# Mutations in an antibody Fv against UPF0223 protein FD02_GL001013

The target is UPF0223 protein FD02_GL001013, from Lactobacillales.

Target sequence: MKPNYQYPLEPDWSTADMVAVTTFYSLVEDAYEKGVDRDNFLAAYRAFKQVVPDQMTEKRLGREFEQVSGYSLYHVVKAARAGAGQRIRLGGVRHD

Starting Fv, numbered sequentially along each chain: VH: EVQLVQSGAEVKKPGESLKISCKGSGYINLDDVTGWVRQMPGKGLEWMGLISMQVNLKEYSPSFQGQVTISADKSITTAYLQWSSLKASDTAMYYCARTDDDVDHGYASWGQGTLVTVSS VL: DIVMTQTPLSSPVTLGQPASISCRSSQSLVNTLGIQLLSWLQQRPGQPPRLLIYEASNRFSGVPDRFSGSGAGTDFTLKISRVEAEDVGVYYCMQMIKGPFTFGGGTKVEIK

Folding the sequences together gives this model.
């Protein structure tokens, strides 16, 4: 069951943009909670980067997301990019 | 610059245990991945597995699964490679290598190697 | 497992002349982000391997510009435009798209 907290979102995003970003956030949560497919995660990250191409904005959103969720999108992205396995499962350990 | 310093050469007998180390010095990002690579005498390179210290993710090559243990102590930025019972066929040079902040898809830093010799 | 095939096995080269090394993979090395997950390593005699090229064509910091990588998909090439004495050694390609990560068999470059 996902914690009841609000995702960091920008009010000027379109509905499609918000769906892409919230989908990505939910896969970051899944990596900690139940595991994700690495290719699916990378595809969602690519869609997220189309909404948030600026690296400074991505880092700010990552800090805001970690403050509310305890999960680091950076650590999951690093694992997905540099790892060797098909599944990413971080064991439910929250990074804080 | 990151430097990886490996433990010294080992001369062992079959059946003995061994744990070799790879200590990072300089700037170390715990999110970077440490891999272990074997090079048998006169042979090419073989990937053994990796560890991500920050998230404690381990992955092994099937060829080495169950034959070695990869571990780490992130408080001292050190990765380990361990055998419970060495065989003569484990005689080889063992390298550790790490990705870095700017290079996710390449081993940017390499240790000097640890020569392990297993003979009776 | 992804099989990496290097040719030639040995490349004797006259000092100052070019060398070209080929690496072919049994599967595509392009990931979901569109990145070519192929690197090139150099191992000089008696030394650990050293990264030359990552992501098929990106020269690693401190690597001379006479080294260049190219290719995509399953076919990749490392070129040394003018071989110098310090370039003697064994060169490996390595894929990092799927575990187990695998290397080519190596290409020995030597001065003739």

All structures and binding effects here are computed, and none has been measured.

## VL L33T

VL Leu33, in CDR-L1, rests against Leu42 and Arg46 on a target helix. With threonine in its place, predicted binding is weaker, so the starting design remains the parent. The mutant cannot be placed reliably on the target, but a shorter, more polar side chain probably covers this patch less well.

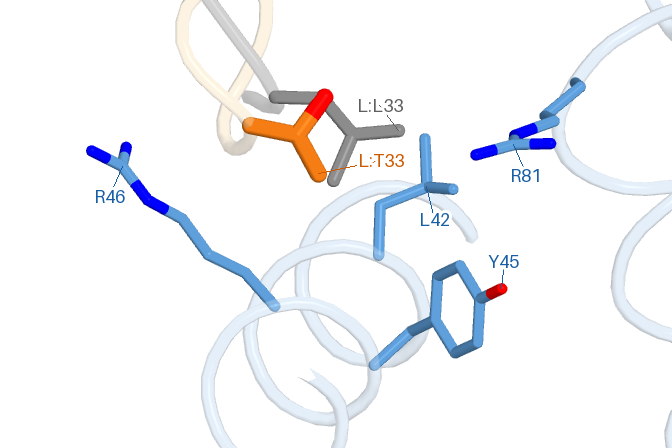
VL L33T near target Leu42, Tyr45, Arg46 and Arg81, with the old side chain in gray, the new one in orange and target residues in blue. In every panel, a dashed line is a polar contact in that particular model; the text counts only contacts that most of the models share.

## VH S52I

VH Ser52, in CDR-H2, has no consistent contact with the target. The isoleucine mutant comes out ahead in the prediction and becomes the parent. VH Ile52 reaches target Ala79, whose methyl group suits a hydrocarbon partner. This added contact seems to outweigh the loss of packing between VH Asp104 and target Arg81.

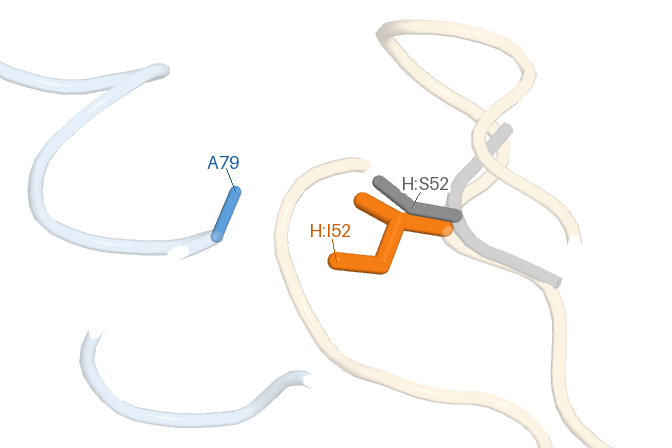
VH S52I beside target Ala79.

## VL F101Y

VL Phe101, in CDR-L3, lies against target Ala84, and tyrosine adds a hydroxyl to its ring. Predicted binding is much weaker, and phenylalanine stays. The tyrosine keeps the packing and forms hydrogen bonds to the backbone of target Ala82 and Gly83. These bonds may fail to repay the cost of stripping water from the hydroxyl and fitting it in.

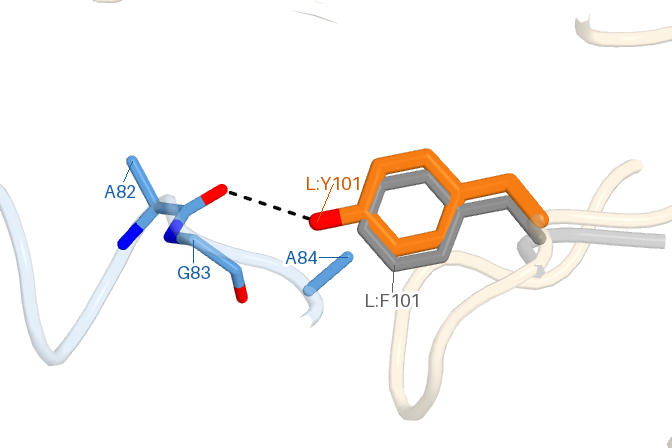
VL F101Y with target Ala82, Gly83 and Ala84.

## VH V55F

In CDR-H2, VH Val55 touches target His75 and Leu90. Exchanging it for phenylalanine puts the mutant far behind in the prediction, so the parent stands. The ring meets the same two residues, and VH Asp100 gains a backbone hydrogen bond to target Lys78. The contacts do not explain the drop, though the ring may be too bulky for this space.

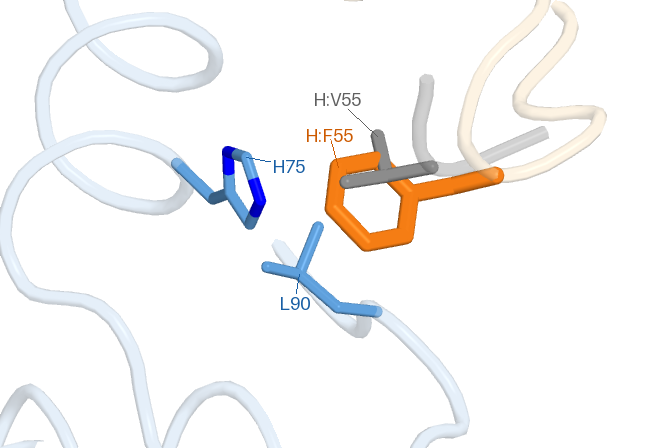
VH V55F next to target His75 and Leu90.

## VH D31Y

VH Asp31, in CDR-H1, sits against target Tyr74 and Lys78 and hydrogen-bonds to target His75. Tyrosine here makes predicted binding much weaker and is not kept. No dependable model of the complex emerges. A small acid plausibly suits this histidine- and lysine-bearing surface better than a large neutral ring does.

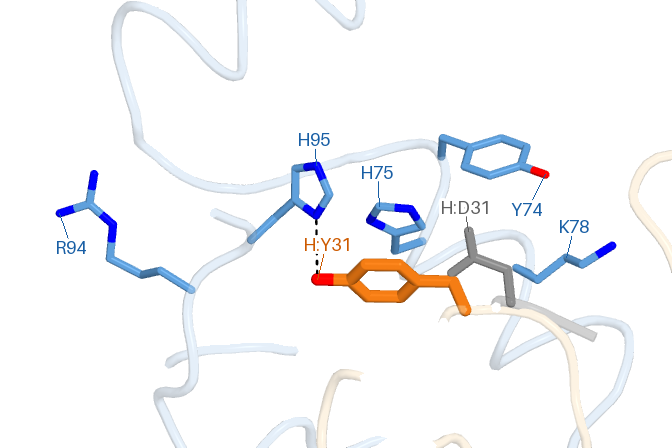
VH D31Y with target Tyr74, His75, Lys78, Arg94 and His95.

## VH L50N

VH Leu50, in CDR-H2, only grazes target Ala82, Gly83 and Ala84. Asparagine, similar in size but polar, comes out behind in the prediction, and leucine is retained. Only a faint contact with target Ala84 survives. The leucine may help form a nonpolar floor under this target loop, or support neighboring antibody side chains.

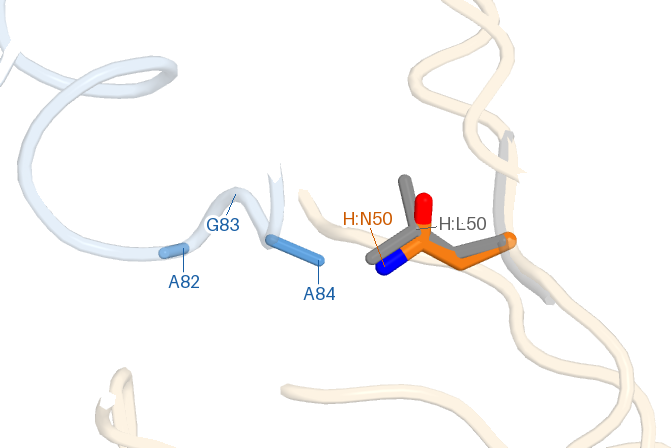
VH L50N near target Ala82, Gly83 and Ala84.

## VH D31K

This mutation reverses the charge of VH Asp31, the CDR-H1 partner of target Tyr74, His75 and Lys78. The mutant falls far behind in the prediction and is dropped. Its position on the target is uncertain, although repulsion from target Lys78 would be expected. Since neutral tyrosine also does badly, losing the aspartate itself is probably much of the problem.

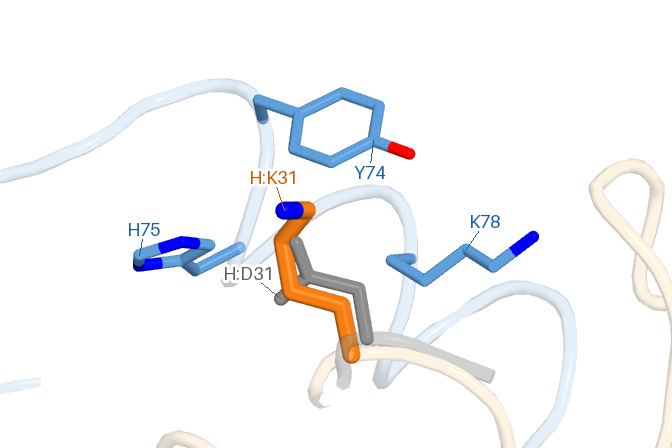
VH D31K laid onto the parent's pose, with target Tyr74, His75 and Lys78.

## VL K98M

VL Lys98, in CDR-L3, makes only glancing contact with target Ala84. With methionine, predicted binding is about the same, and the parent keeps its lysine. The methionine brushes target Arg38, Ala84 and Gln86, apparently too lightly to matter.

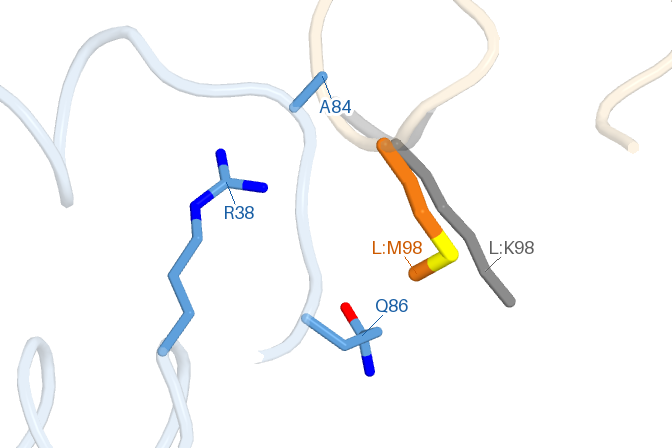
VL K98M with target Arg38, Ala84 and Gln86.

## VL I97W

VL Ile97, in CDR-L3, hydrogen-bonds through its backbone to target Arg38. Predicted binding is stronger with tryptophan, and this mutant becomes the parent. The backbone bond persists, while the indole now packs against target Arg38 and Leu42. VL Leu33 also gains contact with target Tyr45. The broad ring likely helps by covering helix surface that isoleucine leaves open.

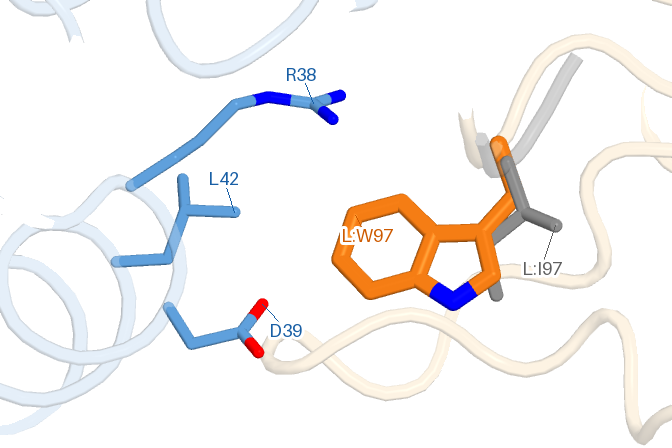
VL I97W beside target Arg38, Asp39 and Leu42.

## VL W97Y

Tyrosine now replaces VL Trp97, which lies across target Arg38 and Leu42. The mutant comes out behind in the prediction, so tryptophan stays. Tyrosine preserves the backbone bond to target Arg38 but loses both packing contacts, and a hydrogen bond from VH Asn29 to target Tyr74 also disappears. All three residues tried here make the backbone bond, which suggests that tryptophan's advantage lies in its reach.

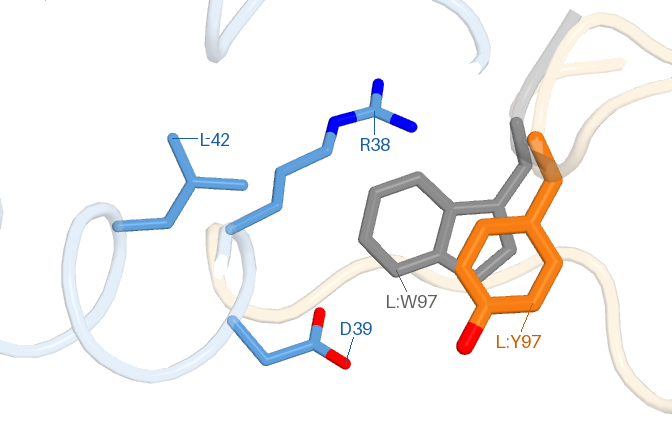
VL W97Y beside target Arg38, Asp39 and Leu42.

## VL F101Y with VL Trp97 present

In the current parent, VL Phe101 contacts both Gly83 and Ala84 of the target. Changing it to tyrosine weakens predicted binding, and the parent is unchanged. The tyrosine again bonds to the backbone of target Ala82 and Gly83, and packs only against Ala84. A loss in two backgrounds supports the idea that the hydroxyl costs more here than its hydrogen bonds return.

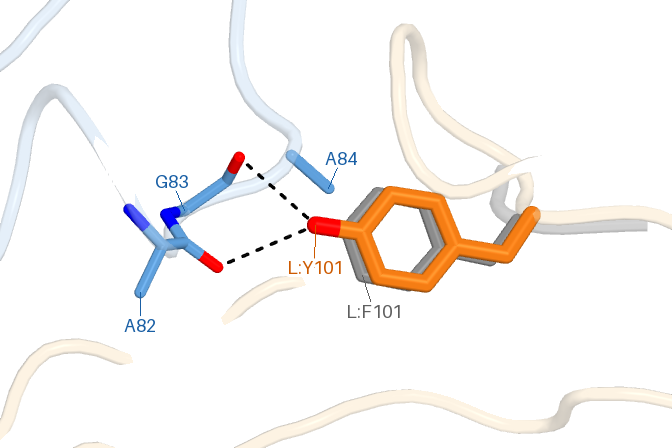
VL F101Y in the VL Trp97 background, with target Ala82, Gly83 and Ala84.

## VH N29P

VH Asn29, in CDR-H1, forms a hydrogen bond with target Tyr74. The proline mutant trails the parent in the prediction and is set aside. Proline makes no lasting target contact. Nearby, VH Asp31 switches its hydrogen bond from target His75 to Tyr74 and stops packing against target Lys78. Proline's rigid backbone may therefore reshape the loop, adding to the cost of the lost bond.

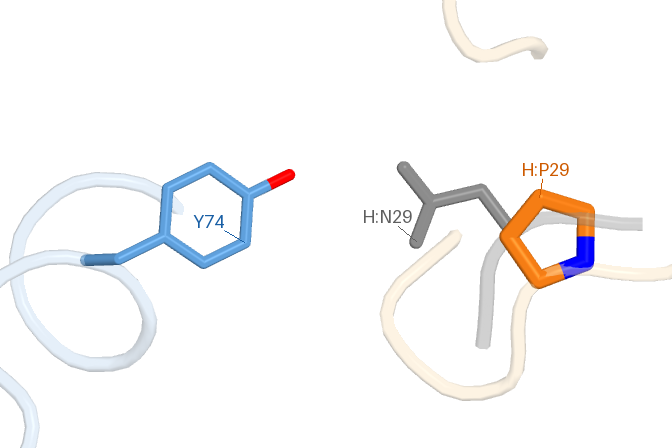
VH N29P near target Tyr74.

## VH E59D

VH Glu59, in CDR-H2, hydrogen-bonds to the backbone of target Ala84 and Gly85 and leans on that alanine. Shortening it to aspartate leaves predicted binding essentially unchanged, and glutamate is carried forward. Aspartate makes the same contacts, so the site appears to accept an acid of either length.

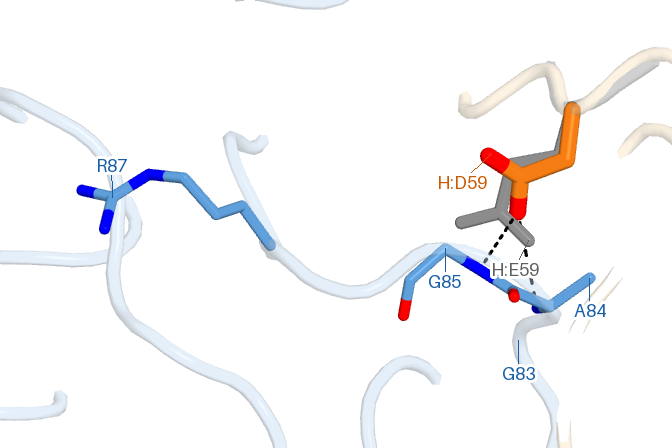
VH E59D with target Gly83, Ala84, Gly85 and Arg87.

## VH Q54L

VH Gln54, in CDR-H2, rests on target His75. When leucine takes its place, predicted binding is much weaker, so glutamine remains. Leucine still touches the histidine, but VH Asn29 loses its bond to target Tyr74. A branched nonpolar side chain may disturb this polar neighborhood, though the contacts do not fully account for so large a loss.

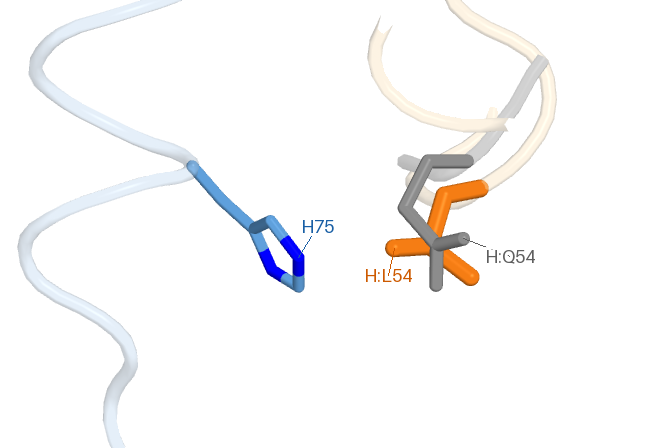
VH Q54L next to target His75.

## VL L37A

VL Leu37, in CDR-L1, makes no regular contact with the target. Trimmed to alanine, it gives a mutant that comes out ahead in the prediction and becomes the parent. Alanine has no regular target contact either, so direct interactions do not explain the gain. One possibility is that the smaller side chain gives neighboring loops room to settle.

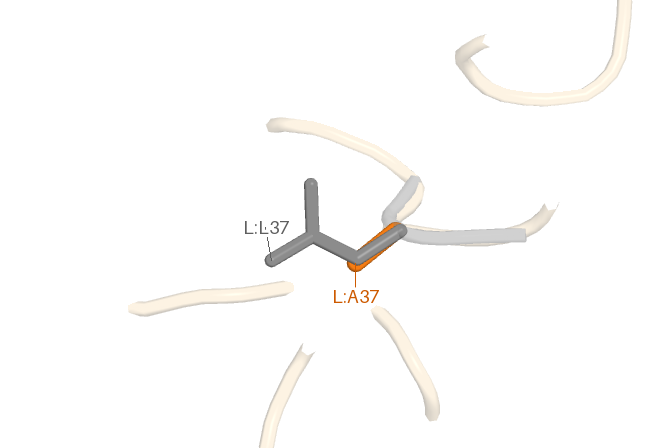
VL L37A, with no target residue close enough to be drawn.

## VL L33E

In this parent, VL Leu33 of CDR-L1 nestles among target Leu42, Tyr45, Arg46 and Arg81. Glutamate leaves the mutant far behind in the prediction, and leucine is kept. The acid packs against target Arg81 and forms a salt bridge with it, but loses the other three contacts. VH Asp104 also loses its own bridge to that arginine, while VH Glu59 gains packing with target Gly83 and a bond to the backbone of target Ala84. The mutant seems to swap one salt bridge for another while giving up nonpolar packing, a loss that could also explain the threonine result.

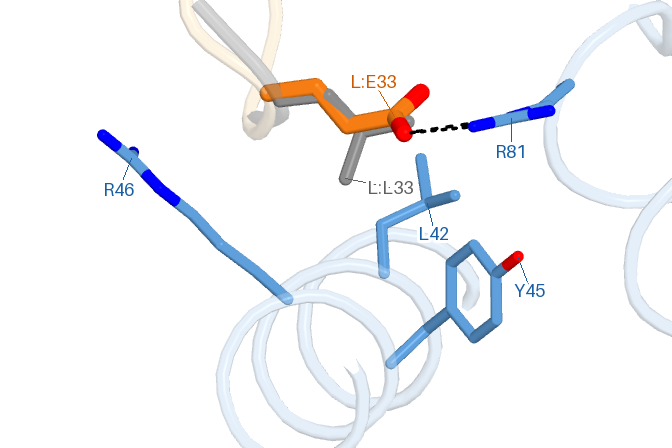
VL L33E among target Leu42, Tyr45, Arg46 and Arg81.

## VH S52I + VL I97W + VL L37A

The best design of the series carries these three mutations. Its predicted binding is much stronger than that of the starting Fv, and its interface is modelled with confidence.

Final sequence: VH: EVQLVQSGAEVKKPGESLKISCKGSGYINLDDVTGWVRQMPGKGLEWMGLIIMQVNLKEYSPSFQGQVTISADKSITTAYLQWSSLKASDTAMYYCARTDDDVDHGYASWGQGTLVTVSS VL: DIVMTQTPLSSPVTLGQPASISCRSSQSLVNTLGIQALSWLQQRPGQPPRLLIYEASNRFSGVPDRFSGSGAGTDFTLKISRVEAEDVGVYYCMQMWKGPFTFGGGTKVEIK

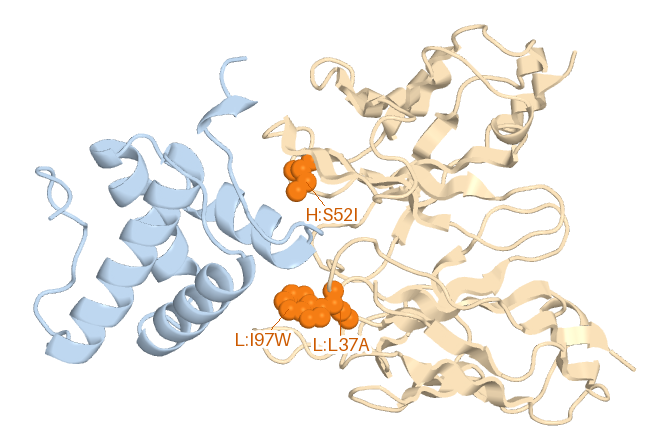
The whole final complex, with the target in pale blue, the Fv in pale orange and the side chains of VH S52I + VL I97W + VL L37A as orange spheres.

## What this target wants from a binder

Along the target helix from Tyr74 to Ala82, the predictions favor acidic and polar partners for the large side chains. VH Asp31 engages target Tyr74, His75 and Lys78, flanked by VH Asn29 and Gln54. VH Asp32 and Asp104, neither varied here, form salt bridges with target Lys78, and the latter also with Arg81. Aliphatic residues suit the nonpolar spots, with VH Ile52 on target Ala79 and the compact VH Val55 by target Leu90.

Around target Leu42, the predictions favor generous hydrophobic coverage from VL Leu33 and Trp97. At the target's Gly83 to Gly85 loop, they prefer nonpolar VH Leu50 and VL Phe101 and accept either acid at VH position 59. Away from direct contact, alanine is preferred to leucine at VL position 37.

The predictions argue against polar replacements at VL Leu33 or VH Leu50, a large ring at VH Val55, proline at VH Asn29, leucine at VH Gln54, and tyrosine or lysine at VH Asp31. They also discourage judging a mutation by its new bonds alone, since VL F101Y adds hydrogen bonds and VL L33E forms a salt bridge, yet both weaken predicted binding.